# Side-chain replacements in an antibody Fv against a Bathyarchaeota oxidoreductase

The target is an oxidoreductase, or possibly one domain of it, from unclassified Candidatus Bathyarchaeota: MAMTLDLSGLVCPVPLVRSRKAMENMEPGDVLEIIVDSEDSRVNILMAAKELSLEIKRATRDAEGRWHIIVRKG

The starting antibody Fv has these variable domains: VH: EVQLLESGGGLVQPGGSLRLSCAASGFSLSNFQINWVRQAPGKGLEWVSSIQGLGGKTYYADSVKGRFTISRDNSKNTLYLQMNSLRAEDTAVYYCAGFSVSLFKYVWGQGTTVTVSS VL: DIQMTQSPSSLSASVGDRVTITCRSSQRVNEGLNWYQQKPGKAPKLLIFVADTLNSGVPSRFRGSGSETDFTLTISGLQPEDSATYYCQQTRRFRRTFGGGTKVEIK

Predicted starting complex, target first:
Amino acid sequence: MAMTLDLSGLVCPVPLVRSRKAMENMEPGDVLEIIVDSEDSRVNILMAAKELSLEIKRATRDAEGRWHIIVRKG
Amino acid sequence: EVQLLESGGGLVQPGGSLRLSCAASGFSLSNFQINWVRQAPGKGLEWVSSIQGLGGKTYYADSVKGRFTISRDNSKNTLYLQMNSLRAEDTAVYYCAGFSVSLFKYVWGQGTTVTVSS
Amino acid sequence: DIQMTQSPSSLSASVGDRVTITCRSSQRVNEGLNWYQQKPGKAPKLLIFVADTLNSGVPSRFRGSGSETDFTLTISGLQPEDSATYYCQQTRRFRRTFGGGTKVEIK
């Protein structure tokens, strides 16, 4: 279903390792929101989502400079 | 095989300079989040410096800030540590290590020895 | 910087024992913690990263647990080759500080 994984304040490789575990465990129809605050984490997580064939629904920055990455498993 | 290999260690007098190299083979350094870690004789592990995999921001332990400079040359697939104003307490084995995003794995070098002595 | 406190500083145990090493951080590191094994004269070897993820090729008798500030490395069924010094390292920040080490000796 829909879940949020807030990884702000963490640096590589922690956001990637944790988000990859969460993405690998998604079931068809699930939506996952991942929150990070570094460009390295954003780029790495988007690459992992593509590698796992997930749909990237949104990758936007909030007013505090944090990235909100929303992925869905089809 | 995936490998990191440090070189450039040696004996140097206090106040001197050395440049350490860490050559990567079997993977690209461009996505490698990299650290220098040192270990003085008979002592524990001490983090020295980090450089981001992307963006290139650098970080230094207070004990080396202003004296050491970490850098990366992606065309040579090599990480560097320029060490200036060396002190006796900088005597250690220096390791390069980090996480490769593209390999999804940690890689460690074998170390290179720096001795700062009169 | 985030200080990492390991305990005990040393221990002695028999083959087959369960050994527990703790690591406490001065600030929350969430799951940003690695464990290393180092034998004399050798480079450190990564055992566990991100608190509980076993590195490839590491025997399953090694287990990491904990989150936030309190972390544990457990060796179930201690073997002679596990005689080494063990270090924790926080990876929450790029300033990746280490604990002071725990020396494990076989009795």

HC and LC mark the antibody's heavy and light chains, each numbered sequentially along the sequence shown. All structures and binding effects here come from computation, and none has been measured in the laboratory.

The site centers on a target loop, G9 to P13, and the helix that follows, where hydrophobic V14, L16 and V17 lie beside positively charged R18, R20 and K21. A second helical stretch supplies E39, D40, V43 and N44. Each candidate is built on the best design so far, called the template, and compared with it.

## Candidate 1: LC F94H

LC F94, in CDR-L3, packs against target V11. With histidine in its place, the modelled interface improves, and this candidate becomes the template.

LC H94 rests against the same valine. A smaller, more polar ring may suit a partly exposed position, but the contacts show no change that explains the gain.

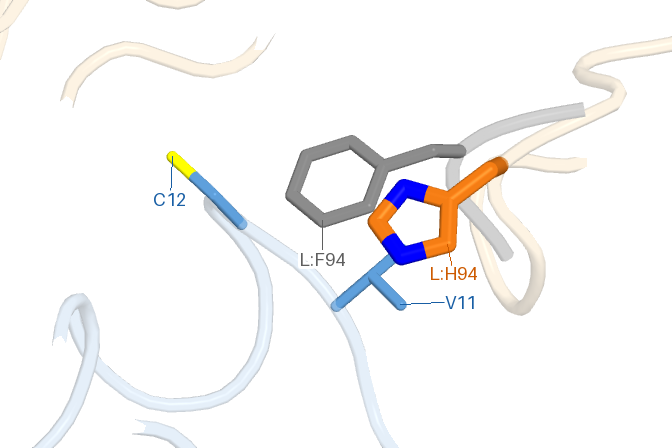
LC F94H beside target V11 and C12, with the old side chain in gray, the new one in orange and target residues in blue. In every panel, a dashed line is a polar contact in that particular model; the text follows the consensus of the predictions, so the two can differ.

## Candidate 2: HC F99W/LC T91W

HC F99, in CDR-H3, lies against target P13 and V17, while LC T91, in CDR-L3, only grazes target V11 and V14. With tryptophan at both positions, the candidate is predicted to bind far worse and is dropped.

The model yields no reliable bound arrangement, so there are no new contacts to read. Two bulky rings may overcrowd the space around the target loop, though either one could be responsible.

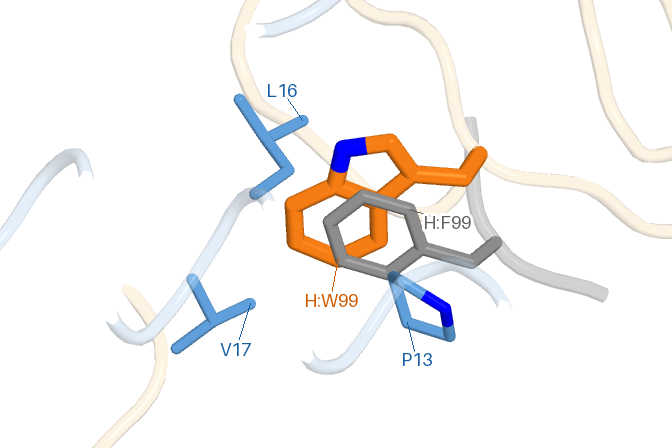
HC F99W with target P13, L16 and V17.

## Candidate 3: HC G53M/LC N30S

HC G53, in CDR-H2, makes slight contact with target D40, and LC N30, in CDR-L1, packs against target L10. The pair of replacements is predicted to bind better, and both enter the template.

HC M53 brushes target C12, D40 and N44, and its neighbor HC L54 gains packing against target E39. LC S30 keeps only a light touch on target L10. Methionine may fill space that glycine leaves empty, but its effect cannot be separated from that of the serine.

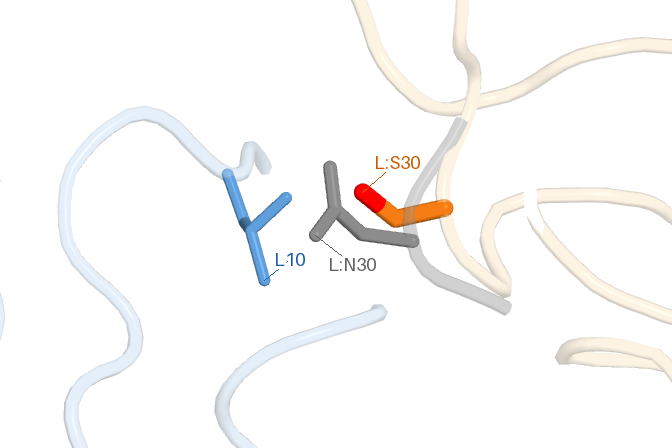
LC N30S next to target L10.

## Candidate 4: HC L54I/HC F99L/LC F49N

HC L54 packs against target E39, D40 and V43, and its backbone hydrogen-bonds to D40. HC F99 sits on target P13, and the framework residue LC F49 covers target V17. After the three replacements, the modelled interface deteriorates sharply, and the template stands.

HC I54 keeps the leucine's contacts and LC N49 still meets target V17, but HC L99 only skims target P13 and L16. New packing elsewhere, including HC V101 on target M47 and LC T53 on target V17, does not compensate. Losing one or both aromatic rings from this hydrophobic surface is the likely cost.

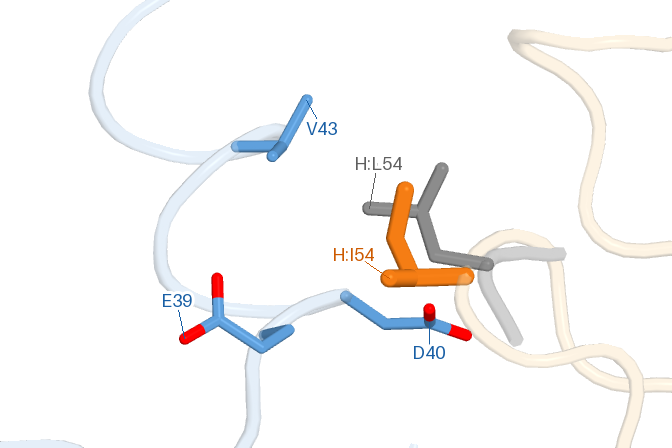
HC L54I with target E39, D40 and V43.

## Candidate 5: HC L54I

Here the only change is at HC L54, the CDR-H2 leucine lying against target E39, D40 and V43. Predicted binding stays about the same, so the leucine remains.

Isoleucine preserves the packing and the backbone hydrogen bond to target D40, as suits a hydrophobic side chain of equal size. This points to HC F99L, LC F49N or both as the source of the loss in candidate 4.

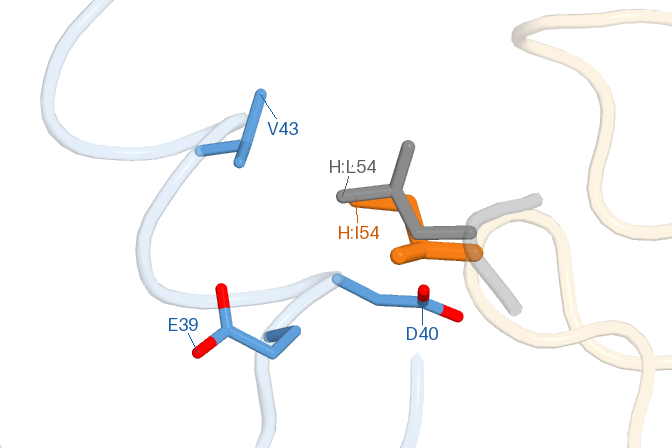
HC L54I on its own, beside target E39, D40 and V43.

## Candidate 6: HC L54I/LC R93T

The same replacement beside target E39, D40 and V43 is now paired with one at LC R93, a CDR-L3 residue that grazes target V11. The modelled interface is essentially unchanged, and neither replacement is kept.

HC I54 behaves as before, and LC T93 touches target V11 just as lightly as the arginine does. A long, positive side chain seems unnecessary at this marginal position.

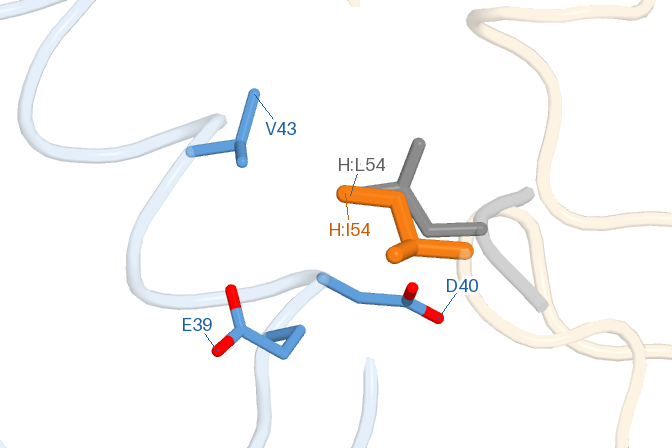
HC L54I from the pair with LC R93T, shown with target E39, D40 and V43.

## Candidate 7: HC Y106E

HC Y106, in CDR-H3, makes only light contact with target P13 in the template. With glutamate there, the candidate is predicted to bind far worse and is discarded.

HC E106 has no lasting contact with the target. Losing so faint a touch hardly explains so large an effect. The tyrosine may support the shape of CDR-H3, or a negative charge may be poorly tolerated near the hydrophobic patch.

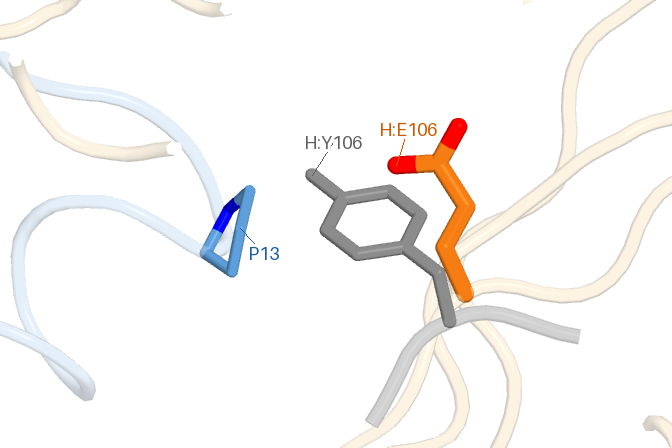
HC Y106E near target P13.

## Candidate 8: HC Q33A

HC Q33, in CDR-H1, packs against target C12. When it is shortened to alanine, the modelled interface deteriorates, so the template keeps glutamine.

HC A33 still meets target C12, so the loss is not simply a missing partner. Glutamine may fill the space more completely or steady nearby antibody residues through its amide.

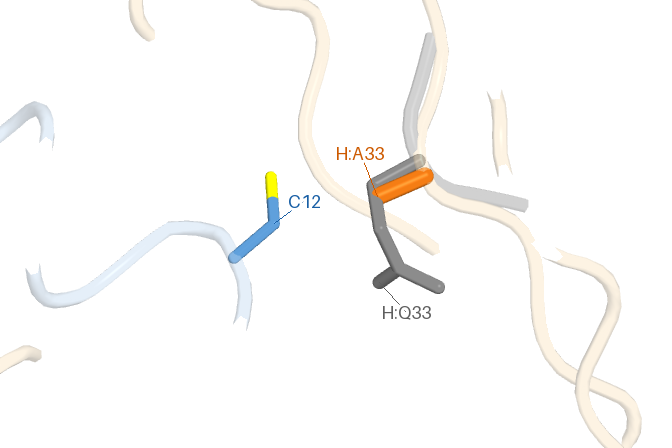
HC Q33A beside target C12.

## Candidate 9: HC L54I/HC F104Y/LC T91I

HC L54 lies against target E39, D40 and V43. HC F104, in CDR-H3, spans target L16, V17 and R20, and LC T91 just reaches target V11 and V14. This combination is predicted to bind better, and all three replacements pass into the template.

HC I54 and HC Y104 retain their predecessors' contacts, while LC I91 now packs against target P13 and V14. A moderately larger, nonpolar side chain plausibly fits where tryptophan may have been too bulky. HC L54I is neutral alone, so the gain probably comes from the other two, whose shares remain unresolved.

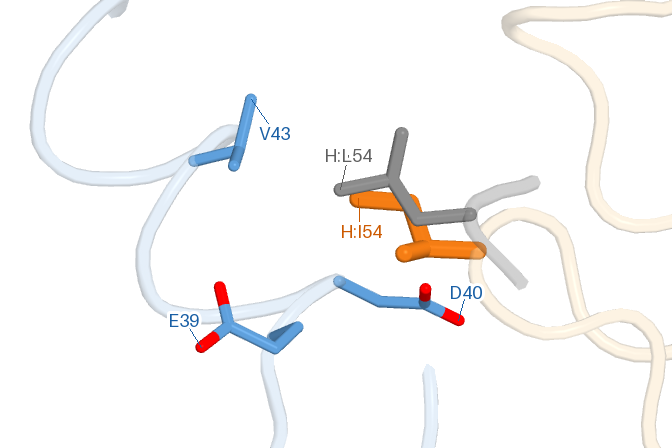
HC L54I from the combination with HC F104Y and LC T91I, shown with target E39, D40 and V43.

## Candidate 10: HC S102R

HC S102 belongs to CDR-H3 but has no stable contact with the target. Arginine leaves predicted binding about level and is not adopted.

HC R102 finds no partner on the target either. Extra length and charge apparently offer little without something to pair with.

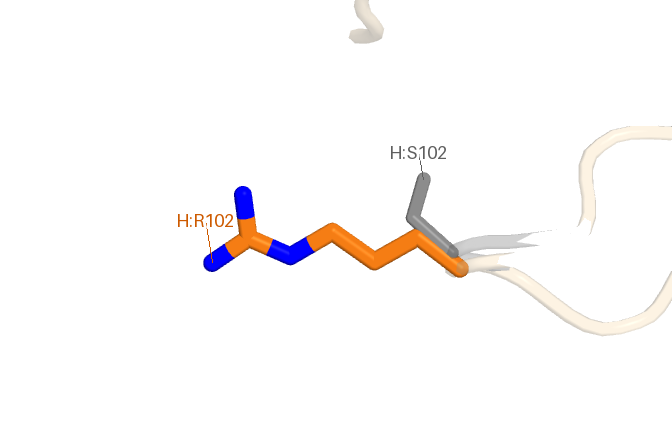
HC S102R, with no target residue near enough to draw.

## Candidate 11: LC V29I

LC V29, in CDR-L1, makes no sustained contact with the target. The modelled interface holds steady with isoleucine, and the template is left as it is.

LC I29 also stays clear of the target. The antibody seems to absorb the additional methylene group with little effect on its binding surface.

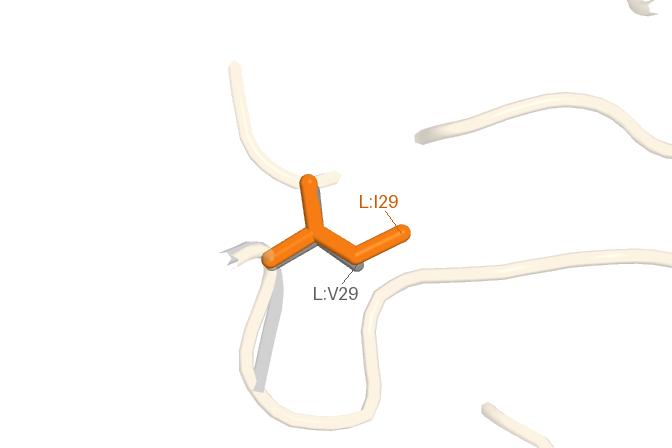
LC V29I, with no target residue within drawing range.

## Candidate 12: HC Q52E/LC V29I

HC Q52, in CDR-H2, now only brushes target S38 and D40, while LC V29 sits away from the target. Replacing both makes no appreciable difference to predicted binding, and the pair is set aside.

LC I29 again makes no contact. HC E52 brings a negative charge close to target D40, which would ordinarily be repulsive. Exposure to water may soften that effect here.

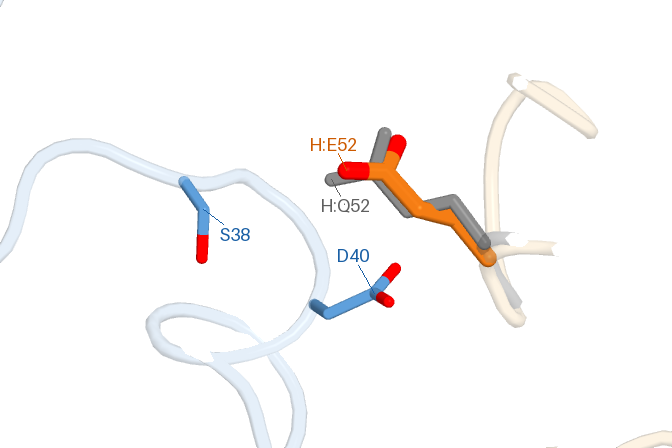
HC Q52E with target S38 and D40.

## Candidate 13: LC N55Q

LC N55, in CDR-L2, has no persistent contact with the target. Lengthening it to glutamine improves the modelled interface, and the replacement is carried forward.

LC Q55 does not engage the target either, so the contacts leave this gain unexplained. An indirect effect on neighboring antibody residues is possible.

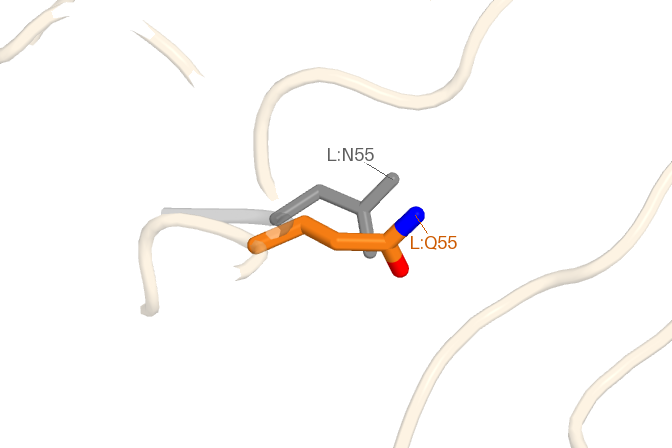
LC N55Q, with no target residue close enough to show.

## Candidate 14: HC Q52E

HC Q52, which lightly touches target D40, is replaced alone on the updated template. The candidate is predicted to bind about equally well, and glutamine stays.

HC E52 only skims target D40. Together with candidate 12, this suggests that the position is too loosely engaged for the choice between amide and acid to matter much.

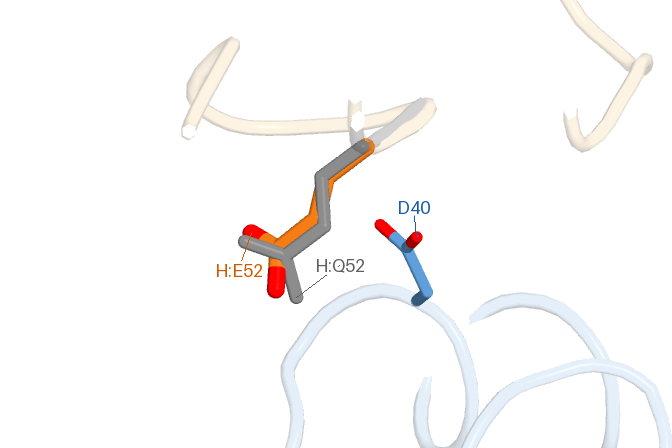
HC Q52E beside target D40.

## Candidate 15: LC E31Q/LC F49D

LC E31, in CDR-L1, forms a salt bridge with target R18, and LC F49 packs against target V17. With both replaced, the modelled interface deteriorates severely, and the candidate is rejected.

LC Q31 offers target R18 a hydrogen bond but no opposite charge, and LC D49 hardly reaches target V17. Elsewhere, HC Y104 loses its packing on target V17, LC V50 loses target V14, and HC M53 loses a backbone hydrogen bond to target D40. Neutralizing the salt bridge and putting an acid beside a hydrophobic patch could each contribute.

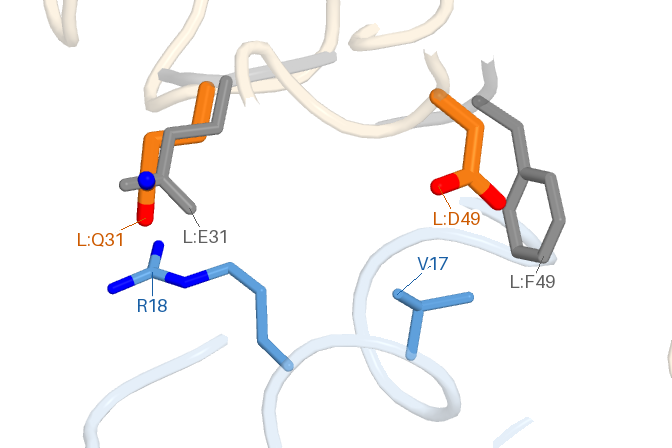
LC E31Q and LC F49D with target V17 and R18.

## Candidate 16: HC S102R

HC S102, still out of steady contact with the target, becomes arginine on the current template. Again the modelled interface shows no real change, and serine is retained.

As in candidate 10, HC R102 forms no lasting interaction with the target, which probably explains the indifference.

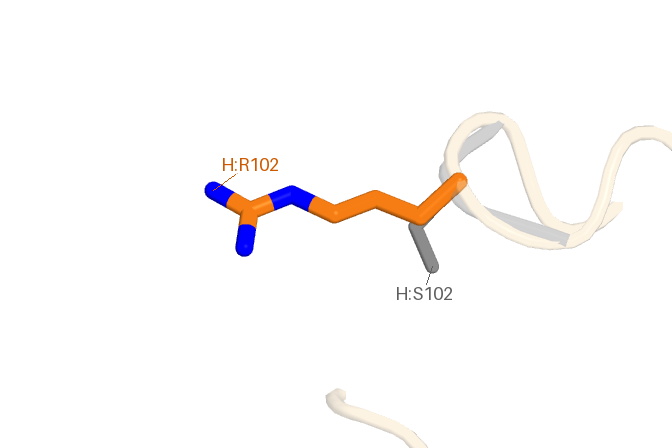
HC S102R on the updated template, with no target residue near enough to draw.

## What the predictions favor at this site

The best design is candidate 13, which carries HC G53M/L54I/F104Y and LC N30S/N55Q/T91I/F94H. It is predicted to bind far better than the starting Fv, and its interface is modelled with confidence.

Its sequence is: VH: EVQLLESGGGLVQPGGSLRLSCAASGFSLSNFQINWVRQAPGKGLEWVSSIQMIGGKTYYADSVKGRFTISRDNSKNTLYLQMNSLRAEDTAVYYCAGFSVSLYKYVWGQGTTVTVSS VL: DIQMTQSPSSLSASVGDRVTITCRSSQRVSEGLNWYQQKPGKAPKLLIFVADTLQSGVPSRFRGSGSETDFTLTISGLQPEDSATYYCQQIRRHRRTFGGGTKVEIK

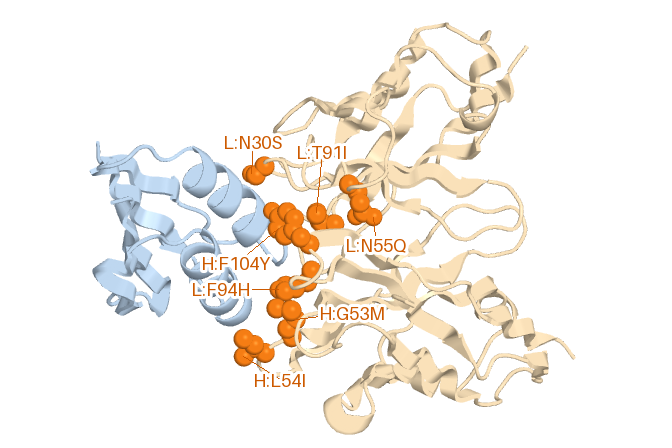
The final complex, with the target in pale blue, the antibody in pale orange and the side chains that differ from the start as orange spheres.

The predictions favor close hydrophobic cover over target P13, V14, L16 and V17. Aromatic rings at HC 99, HC 104 and LC 49 supply it, along with the aliphatic HC V101, LC V50 and LC I91. Along the target loop, histidine is preferred to phenylalanine at LC 94 against V11, and glutamine to alanine at HC 33 against C12. LC R92 and LC R96 hydrogen-bond to the backbone of target G9 and C12.

Around this core, the best model pairs acidic LC E31 and LC D52 with target R18 and K21. HC M53 and HC I54 hold target D40 through backbone hydrogen bonds and packing, with leucine serving equally well at HC 54. Glutamine is favored at LC 55 for reasons the contacts do not reveal, while the replacements tried at HC 52, HC 102, LC 29 and LC 93 matter little.

The predictions argue against glutamate in place of HC Y106 and against paired tryptophans at HC 99 and LC 91. They also disfavor combinations that trade LC F49 for a small polar residue while shrinking HC F99 or neutralizing LC E31.